# Reshaping a nanobody against a Pinibacter acyl-CoA thioesterase

Our target was an acyl-CoA thioesterase from Pinibacter: MQEPVGDVYAHTIAVEANDIDELGHVNNIVYVRWVQEAAAAHWNYLADEETKRENAWVVVRHEIDYLSPALISDDVVAKTWVGESGGAKSVRYVDVCSATGKIFAKAKTTWCLLSAQNMRPKRIDEKMLAVLFKK

Our starting binder was this nanobody: QVQLQESGGGLVQPGGSLRLSCAASGRISIGPLMSWFRQAPGKEREFVAVAGTPGGRSFYADSVQGRFTVSRDDAKNTVYLQMNSLKPEDTAVYYCAIEVGPSPRDSETYWGQGTQVTVSA

Here is the predicted structure of the unmutated complex.
Amino acid sequence: MQEPVGDVYAHTIAVEANDIDELGHVNNIVYVRWVQEAAAAHWNYLADEETKRENAWVVVRHEIDYLSPALISDDVVAKTWVGESGGAKSVRYVDVCSATGKIFAKAKTTWCLLSAQNMRPKRIDEKMLAVLFKK
Amino acid sequence: QVQLQESGGGLVQPGGSLRLSCAASGRISIGPLMSWFRQAPGKEREFVAVAGTPGGRSFYADSVQGRFTVSRDDAKNTVYLQMNSLKPEDTAVYYCAIEVGPSPRDSETYWGQGTQVTVSA
């Protein structure tokens, strides 16, 4: 059985002082922002201007495992790729890592495709699949 | 199968500059992690820099911050390292690395053969 997955896109992230909680660690809420930023960066690279104008994505579910705390001193890379896509939904994975490969968090996010004109769900057709899995 | 070829190393005086290049060929994905590492004799390989993708920033080891600049040309699948204000401590074999694959959990890291940088008076 073949699993259709996209190639990995590496999004680099600067840790800011405001990201740090009272324990001296990156606040768990910040990882959600990073996951969404990585998704947006990858989408912006994949899609042309017309595709971006015609389509919007909204999150319907985040699943995040927090494995090791990131610190202000860490160089953070969010590595993201598209997984199973069908109907109006697309699964996206994000691994939040240090530049040297230490894993801070693993995320699985379900995105829903909307028409930008009416904000209603629309089917991920073959044209959109070609964008999401662009080689 | 990805193949990496570094170039641009050599002998340089302290304070000098070198520009390293690393060209990747074969099956390359869009937006891969591209980075530089180095290894001095008798030491472990250490991180030097990660080239940012569009919209992201580049990261540098503290020892090279402000002196080295990493960049990438995705159309040519090439990563560059501009090394300025070189010091004897920068003497090492410099390796480029590219991570490709369906996920970081199943991805492969490809390494070049390395290019020697020697900084001596």
């Amino acid at each position: 059985m073949q699993e259709p997955v996209g190639d990995v896109y590496a999004h680099t992230i600067a840790v800011e002082a405001n990201d740090i909680d009272e324990l001296g660690h990156v606040n768990n809420i910040v990882y959600v922002r990073w996951v969404q930023e990585a998704a947006a960066a990858h989408w912006n690279y994949l899609a042309d201007e017309e595709t971006k104008r015609e389509n919007a994505w909204v999150v319907v579910r985040h699943e995040i495992d927090y494995l090791s705390p990131a610190l202000i001193s860490d160089d953070v890379v969010a590595k993201t790729w598209v997984g199973e896509s069908g109907g109006a939904k697309s699964v996206r994975y994000v691994d939040v890592c240090s530049a040297t490969g230490k894993i801070f968090a693993k995320a699985k996010t379900t995105w829903c495709l909307l028409s930008a004109q009416n904000m209603r769900p629309k089917r991920i057709d073959e044209k959109m699949l070609a964008v999401l899995f662009k080689k | 199968q990805v193949q990496l070829q570094e170039s641009g190393g050599g002998l340089v005086q302290p304070g000098g500059s070198l520009r390293l290049s690393c060209a990747a060929s074969g099956r390359i994905s869009i937006g891969p992690l591209m980075s530089w590492f180095r290894q001095a004799p008798g030491k472990e390989r250490e991180f030097v820099a990660v080239a940012g993708t569009p919209g992201g920033r580049s990261f540098y080891a503290d020892s090279v911050q402000g002196r080295f600049t990493v960049s990438r040309d995705d159309a040519k699948n090439t990563v560059y390292l501009q090394m300025n204000s070189l010091k004897p401590e920068d003497t090492a074999v410099y390796y480029c690395a590219i991570e490709v694959g369906p996920s970081p959990r199943d991805s492969e890291t490809y390494w070049g053969q390395g290019t020697q940088v020697t900084v001596s008076a």

The site to keep in mind centred on a target strand running from Tyr9 to Ile13, preceded by a loop from Val5 to Val8. Around it lay helical Tyr45, the stretch from Asp75 to Trp81, and the terminal Lys134 and Lys135. Numbering is sequential along each chain, without an antibody scheme.

All structures and outcomes here were computed, not measured, and real binding may differ. Each step altered the best design so far, which we'll call the template.

## Step 1: Pro104Leu

The starting binder could not be placed reliably on the target, so Pro104, in its CDR3 loop, had no assignable partners. If given Pro104Leu, the binder was predicted to bind worse. The variant had no dependable placement either, leaving no contacts to explain the result, and proline stayed.

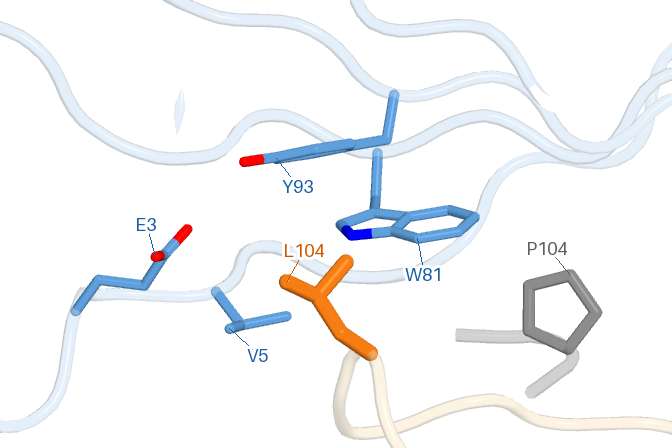
Pro104Leu, with the old binder laid onto the new pose, the old side chain gray, the new one orange, and target Glu3, Val5, Trp81 and Tyr93 blue. Only one of the repeated predictions is pictured each time, with dashes for its possible hydrogen bonds; only those that persist from model to model count as bonds in the text.

## Step 2: Thr53Asn

Thr53, in CDR2, likewise had no contacts we could trust. With Thr53Asn installed, the design was modelled as a superior binder and became the template.

The nanobody now had a defined position, with Asn53 resting against target Tyr9 and hydrogen bonding to the backbone of Ala10. Asparagine's amide reaches farther than threonine's hydroxyl, which may have let it anchor to the strand.

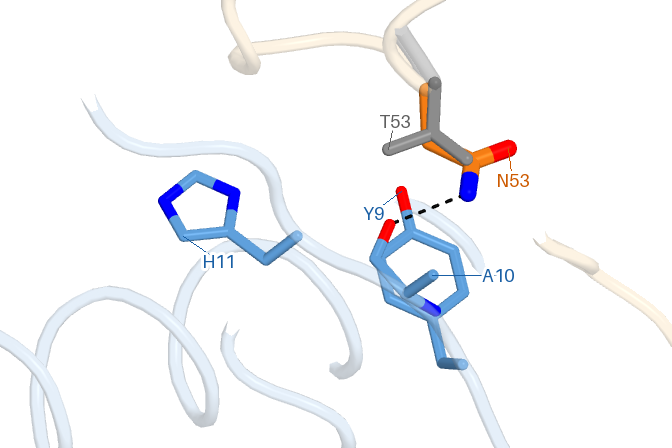
Thr53Asn beside target Tyr9, Ala10 and His11.

## Step 3: Arg57Lys

Arg57, in CDR2, hydrogen bonded through its backbone to target Thr12 and leaned on Ala14. Swapped into the template, Arg57Lys boosted predicted binding and was kept.

Lysine made the same contacts, while binder Ile30 lost its packing against target Lys134. Backbone bonds can readily survive a change of side chain, but nothing in these contacts explained the gain.

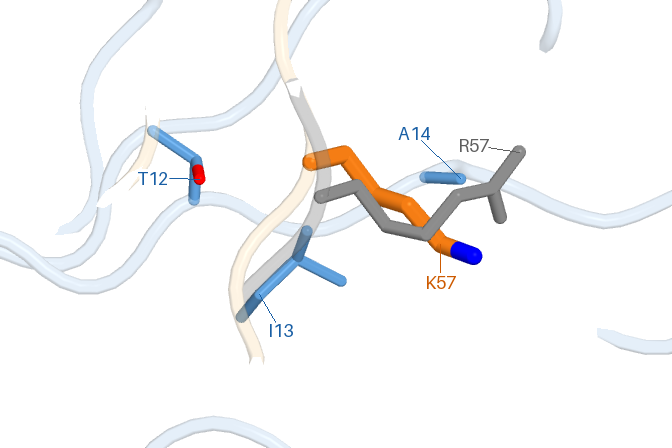
Arg57Lys beside target Thr12, Ile13 and Ala14.

## Step 4: Asn53Phe

Now back to Asn53, which touched target Tyr9 and bonded to the Ala10 backbone. If given Asn53Phe, the binder was expected to bind far worse.

It no longer settled convincingly on the target. A phenyl ring is bulky and cannot replace the amide's hydrogen bond, and either feature could have been responsible. Asparagine remained.

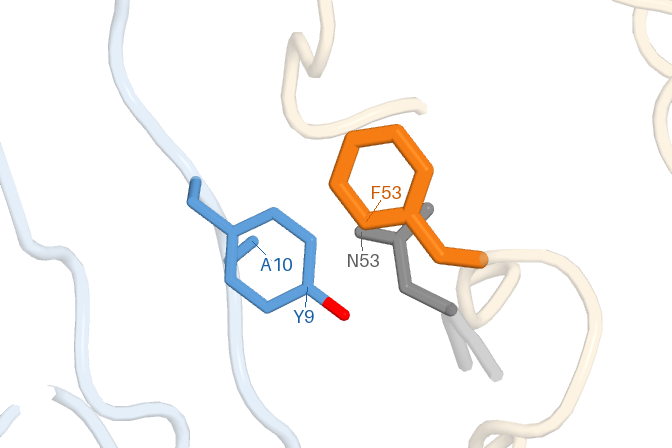
Asn53Phe with target Tyr9 and Ala10.

## Step 5: Pro102Leu

Pro102, in CDR3, only brushed the target loop from Val5 to Val8. With Pro102Leu in place, the model indicated a better binder, and the substitution was carried forward.

Leucine merely grazed target Gly6 and Asp7, so added packing was an unlikely cause. Perhaps removing proline's ring let the CDR3 backbone adjust.

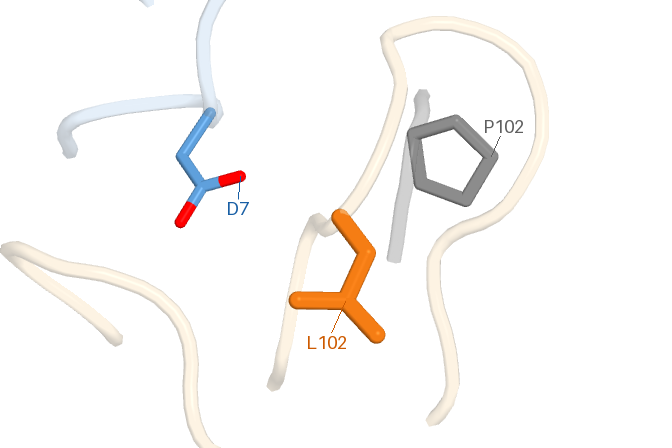
Pro102Leu near target Asp7, with the old binder laid onto the new pose.

## Step 6: Ser29Lys, Ile30Val, Leu33Phe and Gly56Phe

In CDR1, Ser29 lay against target Asp7, and Leu33 against Ala10 and Val77. Binder Ile30 bonded through its backbone to target Asp7 and touched Tyr45, Lys134 and Lys135. Gly56, in CDR2, skimmed target His11 and Thr12.

Introduced together, the four substitutions severely impaired predicted binding and were dropped. No reliable arrangement remained. The new rings may have crowded the strand, but no single substitution could be blamed.

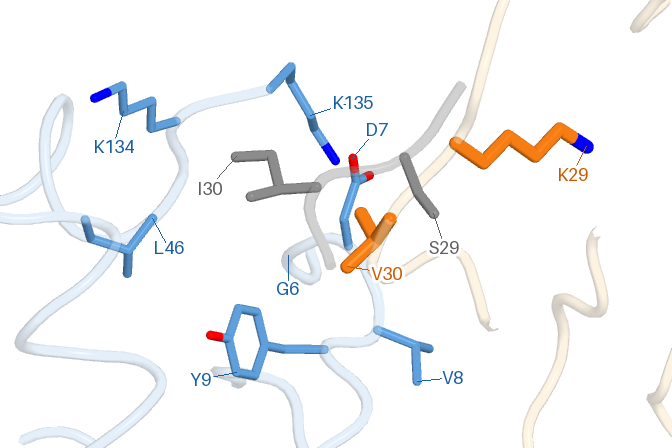
Ile30Val and Ser29Lys near target Asp7, Tyr9, Lys134 and Lys135, with the variant laid onto the earlier design's pose.

## Step 7: Ile30Arg

Here Ile30 changed alone, starting from its backbone bond to target Asp7 and its packing against Tyr45, Lys134 and Lys135. Given Ile30Arg, the binder was predicted to bind better, and we had a new template.

Arginine kept the bond and the contacts with Tyr45 and Lys134. Its long side chain can pack as a hydrocarbon does, but its positive charge sat close to that of Lys134, so the contacts did not account for the improvement.

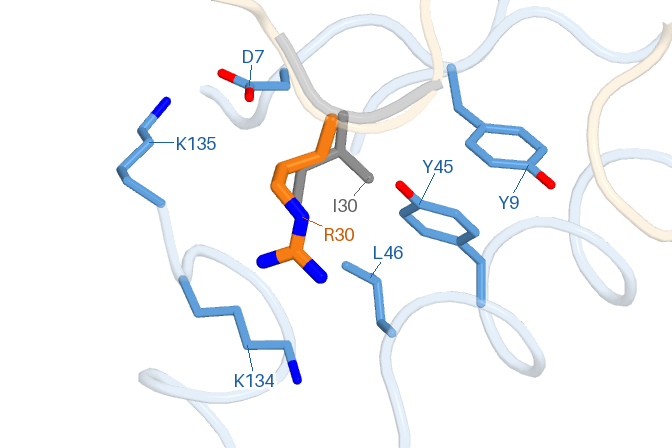
Ile30Arg among target Asp7, Tyr45, Lys134 and Lys135.

## Step 8: Ser58Asn

Ser58, in CDR2, had no consistent contact with the target. With Ser58Asn installed, the design was computed to be a superior binder, and asparagine was retained. It had no lasting target partner either, so any benefit was presumably indirect.

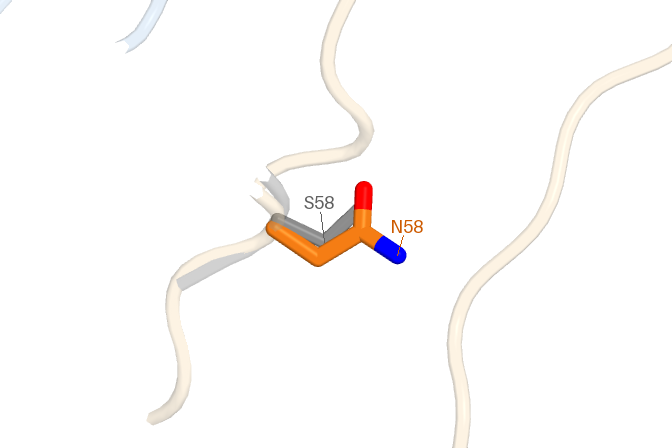
Ser58Asn, with no target residue close enough to be drawn.

## Step 9: Arg30Asn

In this template, Arg30 held its backbone bond to target Asp7 and touched Tyr45, Lys134 and Lys135. Swapped in, Arg30Asn left predicted binding about the same, so arginine stayed.

Asparagine preserved the backbone bond and the Tyr45 packing, and added hydrogen bonds to Asp7, Tyr45 and the Lys134 backbone. These may simply have offset the lost packing against the lysines, since polar groups must give up bonds to water to make new ones.

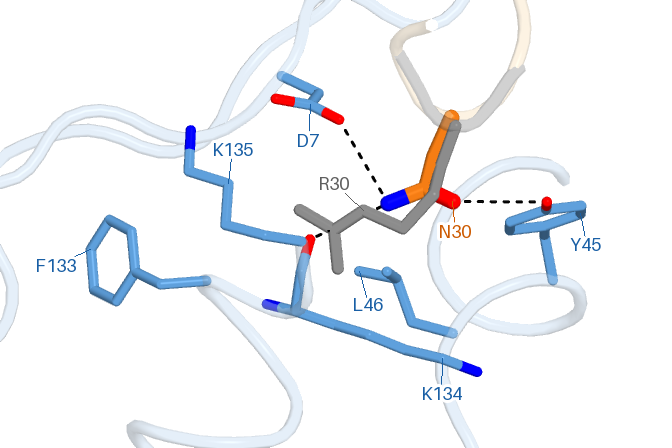
Arg30Asn among target Asp7, Tyr45, Lys134 and Lys135.

## Step 10: Ser29Arg, Val50Ile, Gly52Asp and Ser103Gly

Ser29 rested on target Asp7. Val50 and Gly52, in CDR2, lightly touched target Thr12, while Ser103, in CDR3, brushed target Val5, Gly6 and Val8. If given all four substitutions, the binder was expected to bind far worse, and the template stood.

The variant had no trustworthy placement. Added bulk and charge beside Thr12 might have been the trouble, though the four effects could not be separated.

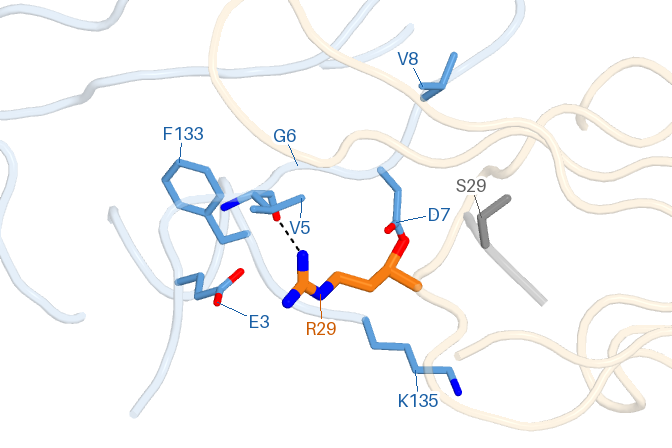
Ser29Arg with target residues including Val5, Gly6, Asp7 and Lys135.

## Step 11: Phe59Leu, Val100Asn, Arg105Glu and Asp106Arg

Phe59, in CDR2, covered target Thr12, Ile13, Asp75 and Val76, whereas the three CDR3 residues had no regular target partners. With all four substitutions installed, the binder was modelled as superior and became the template.

Leu59 exchanged the Val76 contact for Ala14, and the new CDR3 residues remained unengaged. Elsewhere, binder Leu33 regained target Val77, framework Phe47 met target Asp75 and Ala99, and binder Lys57 lost a contact with target Ile13. The smaller leucine may have let this face settle closer, but it was never tested alone.

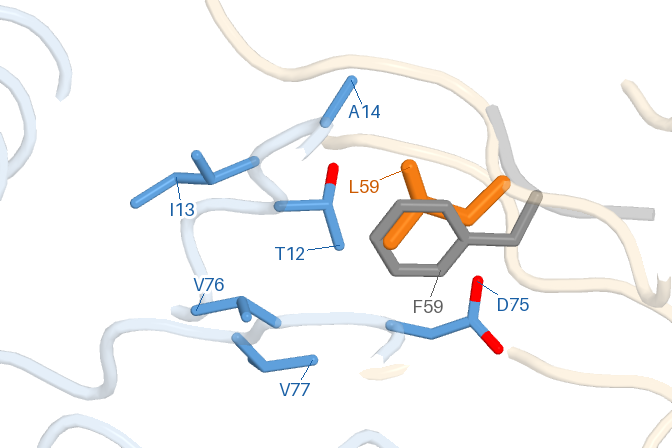
Phe59Leu against target Thr12 to Ala14 and Asp75 to Val77.

## Step 12: Gly101Val

Gly101, in CDR3, made a backbone-to-backbone hydrogen bond with target Val8. Swapped into the template, Gly101Val sharply impaired predicted binding and was discarded.

Valine touched Val8, but the bond disappeared. Binder Phe47, Leu59 and Pro104 also lost their contacts with target Asp75, Ile13 and Val8, respectively. This close approach probably depended on glycine's small size or backbone freedom.

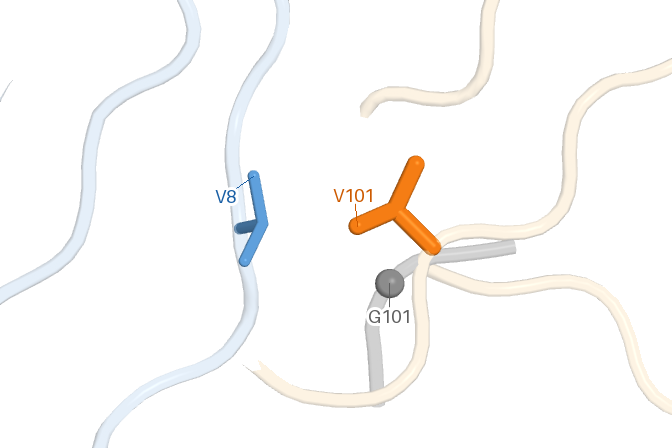
Gly101Val beside target Val8.

## Step 13: Asn53Trp, Pro54Ser, Lys57Arg and Gly101Ile

Asn53 engaged target Tyr9 and Ala10, and Pro54 engaged target Tyr9 and Tyr45. Lys57 held target Thr12 and Ala14, and Gly101 bonded to target Val8. Given these four substitutions, the binder was predicted to bind far worse, and none was kept.

The nanobody shifted. Trp53 met target Val59 and Val60, Arg57 bonded to target Gln36, Ile101 grazed target Lys89, and Ser54 had no stable partner. CDR1 lost its contacts with target Asp7. Bulk at positions 53 and 101 was a plausible cause, given the earlier single substitutions, although this step isolated neither.

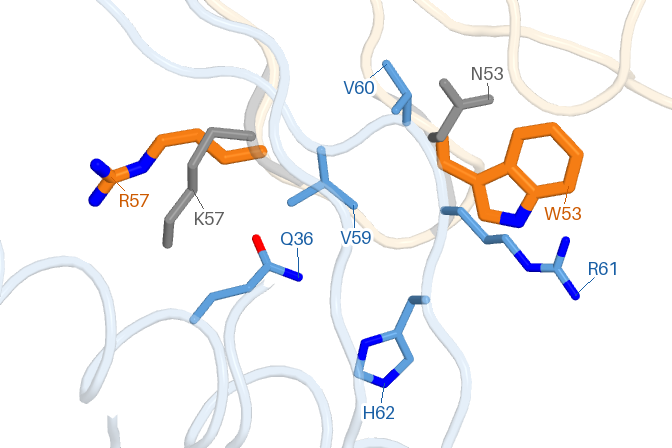
Asn53Trp and Lys57Arg near target Gln36 and Val59 to His62, with the old binder laid onto the new pose.

## Step 14: Gly101Lys

Consider Gly101 again, with its backbone bond to target Val8. With Gly101Lys installed, the design was computed to be a far inferior binder, and glycine stayed.

This time the bond survived, and lysine packed against Val8 with its charge near target Lys79. Repulsion may have contributed. Since uncharged valine also fared badly, though, the simplest shared explanation was poor tolerance for a side chain here.

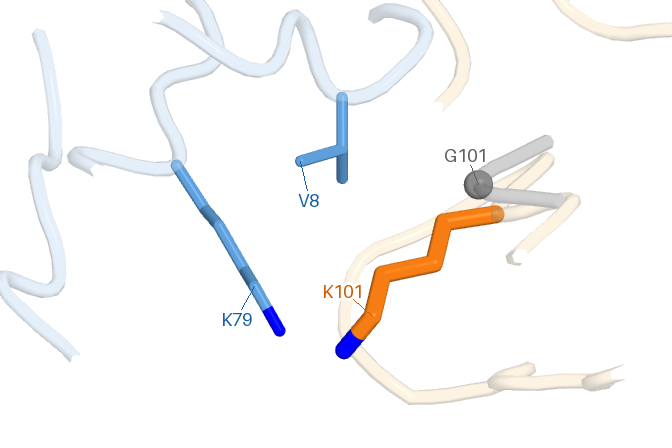
Gly101Lys with target Val8 and Lys79.

## Step 15: Pro104Asn

Pro104 by now lay against target Val5, Val8 and Trp81. Swapped into the template, Pro104Asn did not appreciably alter predicted binding, so proline remained.

Asparagine only skimmed target Glu3 and Val5, but binder Ser103 gained packing against target Gly6 and a backbone hydrogen bond to Asp7. The neighbour may have made up for the lost hydrophobic contact.

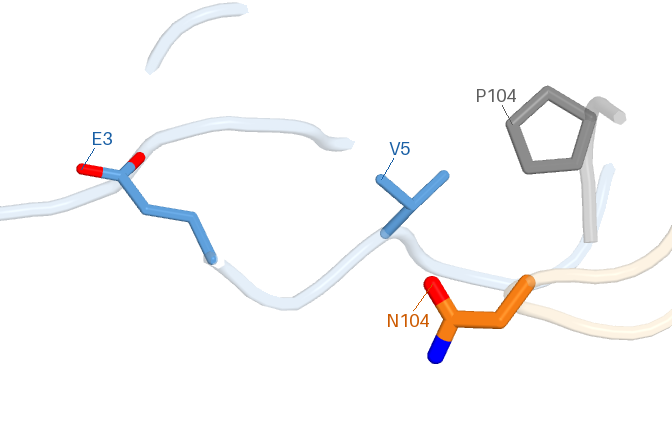
Pro104Asn near target Glu3 and Val5, with the old binder laid onto the new pose.

## The retained substitutions and what this target wanted

The best design carried Ile30Arg, Thr53Asn, Arg57Lys, Ser58Asn, Phe59Leu, Val100Asn, Pro102Leu, Arg105Glu and Asp106Arg, and was predicted to bind far better than the start.

Its sequence was: QVQLQESGGGLVQPGGSLRLSCAASGRISRGPLMSWFRQAPGKEREFVAVAGNPGGKNLYADSVQGRFTVSRDDAKNTVYLQMNSLKPEDTAVYYCAIENGLSPERSETYWGQGTQVTVSA

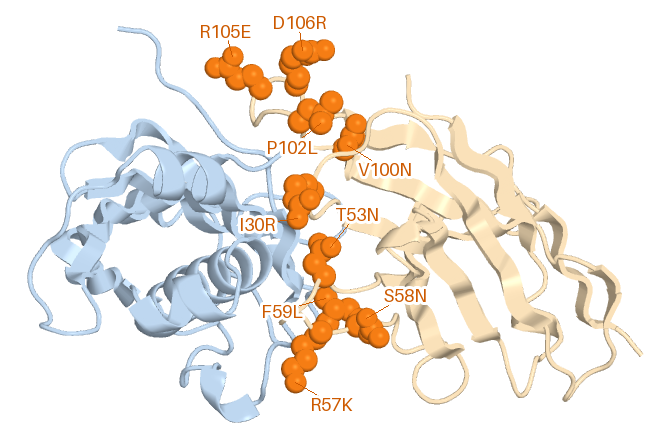
The whole final complex, with the target pale blue, the binder pale orange and side chains that differ from the start as orange spheres.

So what did the predictions favor? Above all, they favored a binder that followed the target's backbone. Binder Gly101, Gly31 and Lys57 paired with the main chain of target Val8, Ala10 and Thr12, respectively, and Asn53 added its own bond to Ala10. The clearest preferences were glycine at 101 and a compact amide at 53. Lysine was preferred to arginine at 57, and leucine to proline at 102, whose backbone reached target Lys135 in the final model.

Around that core, the favored design used hydrophobic side chains, with Leu33, Val50, Pro54 and Leu59 along the strand, and framework Phe37 and Phe47 against target Thr100 and Ala99. Binder Glu99 formed a salt bridge with target Lys79. None of these was varied alone. Position 30 accepted arginine or asparagine, and position 104 proline or asparagine.

The predictions argued against a large aromatic residue at 53, against a side chain at 101, whether branched or positively charged, and, more tentatively, against enlarging several small residues at once where the binder ran close to the target.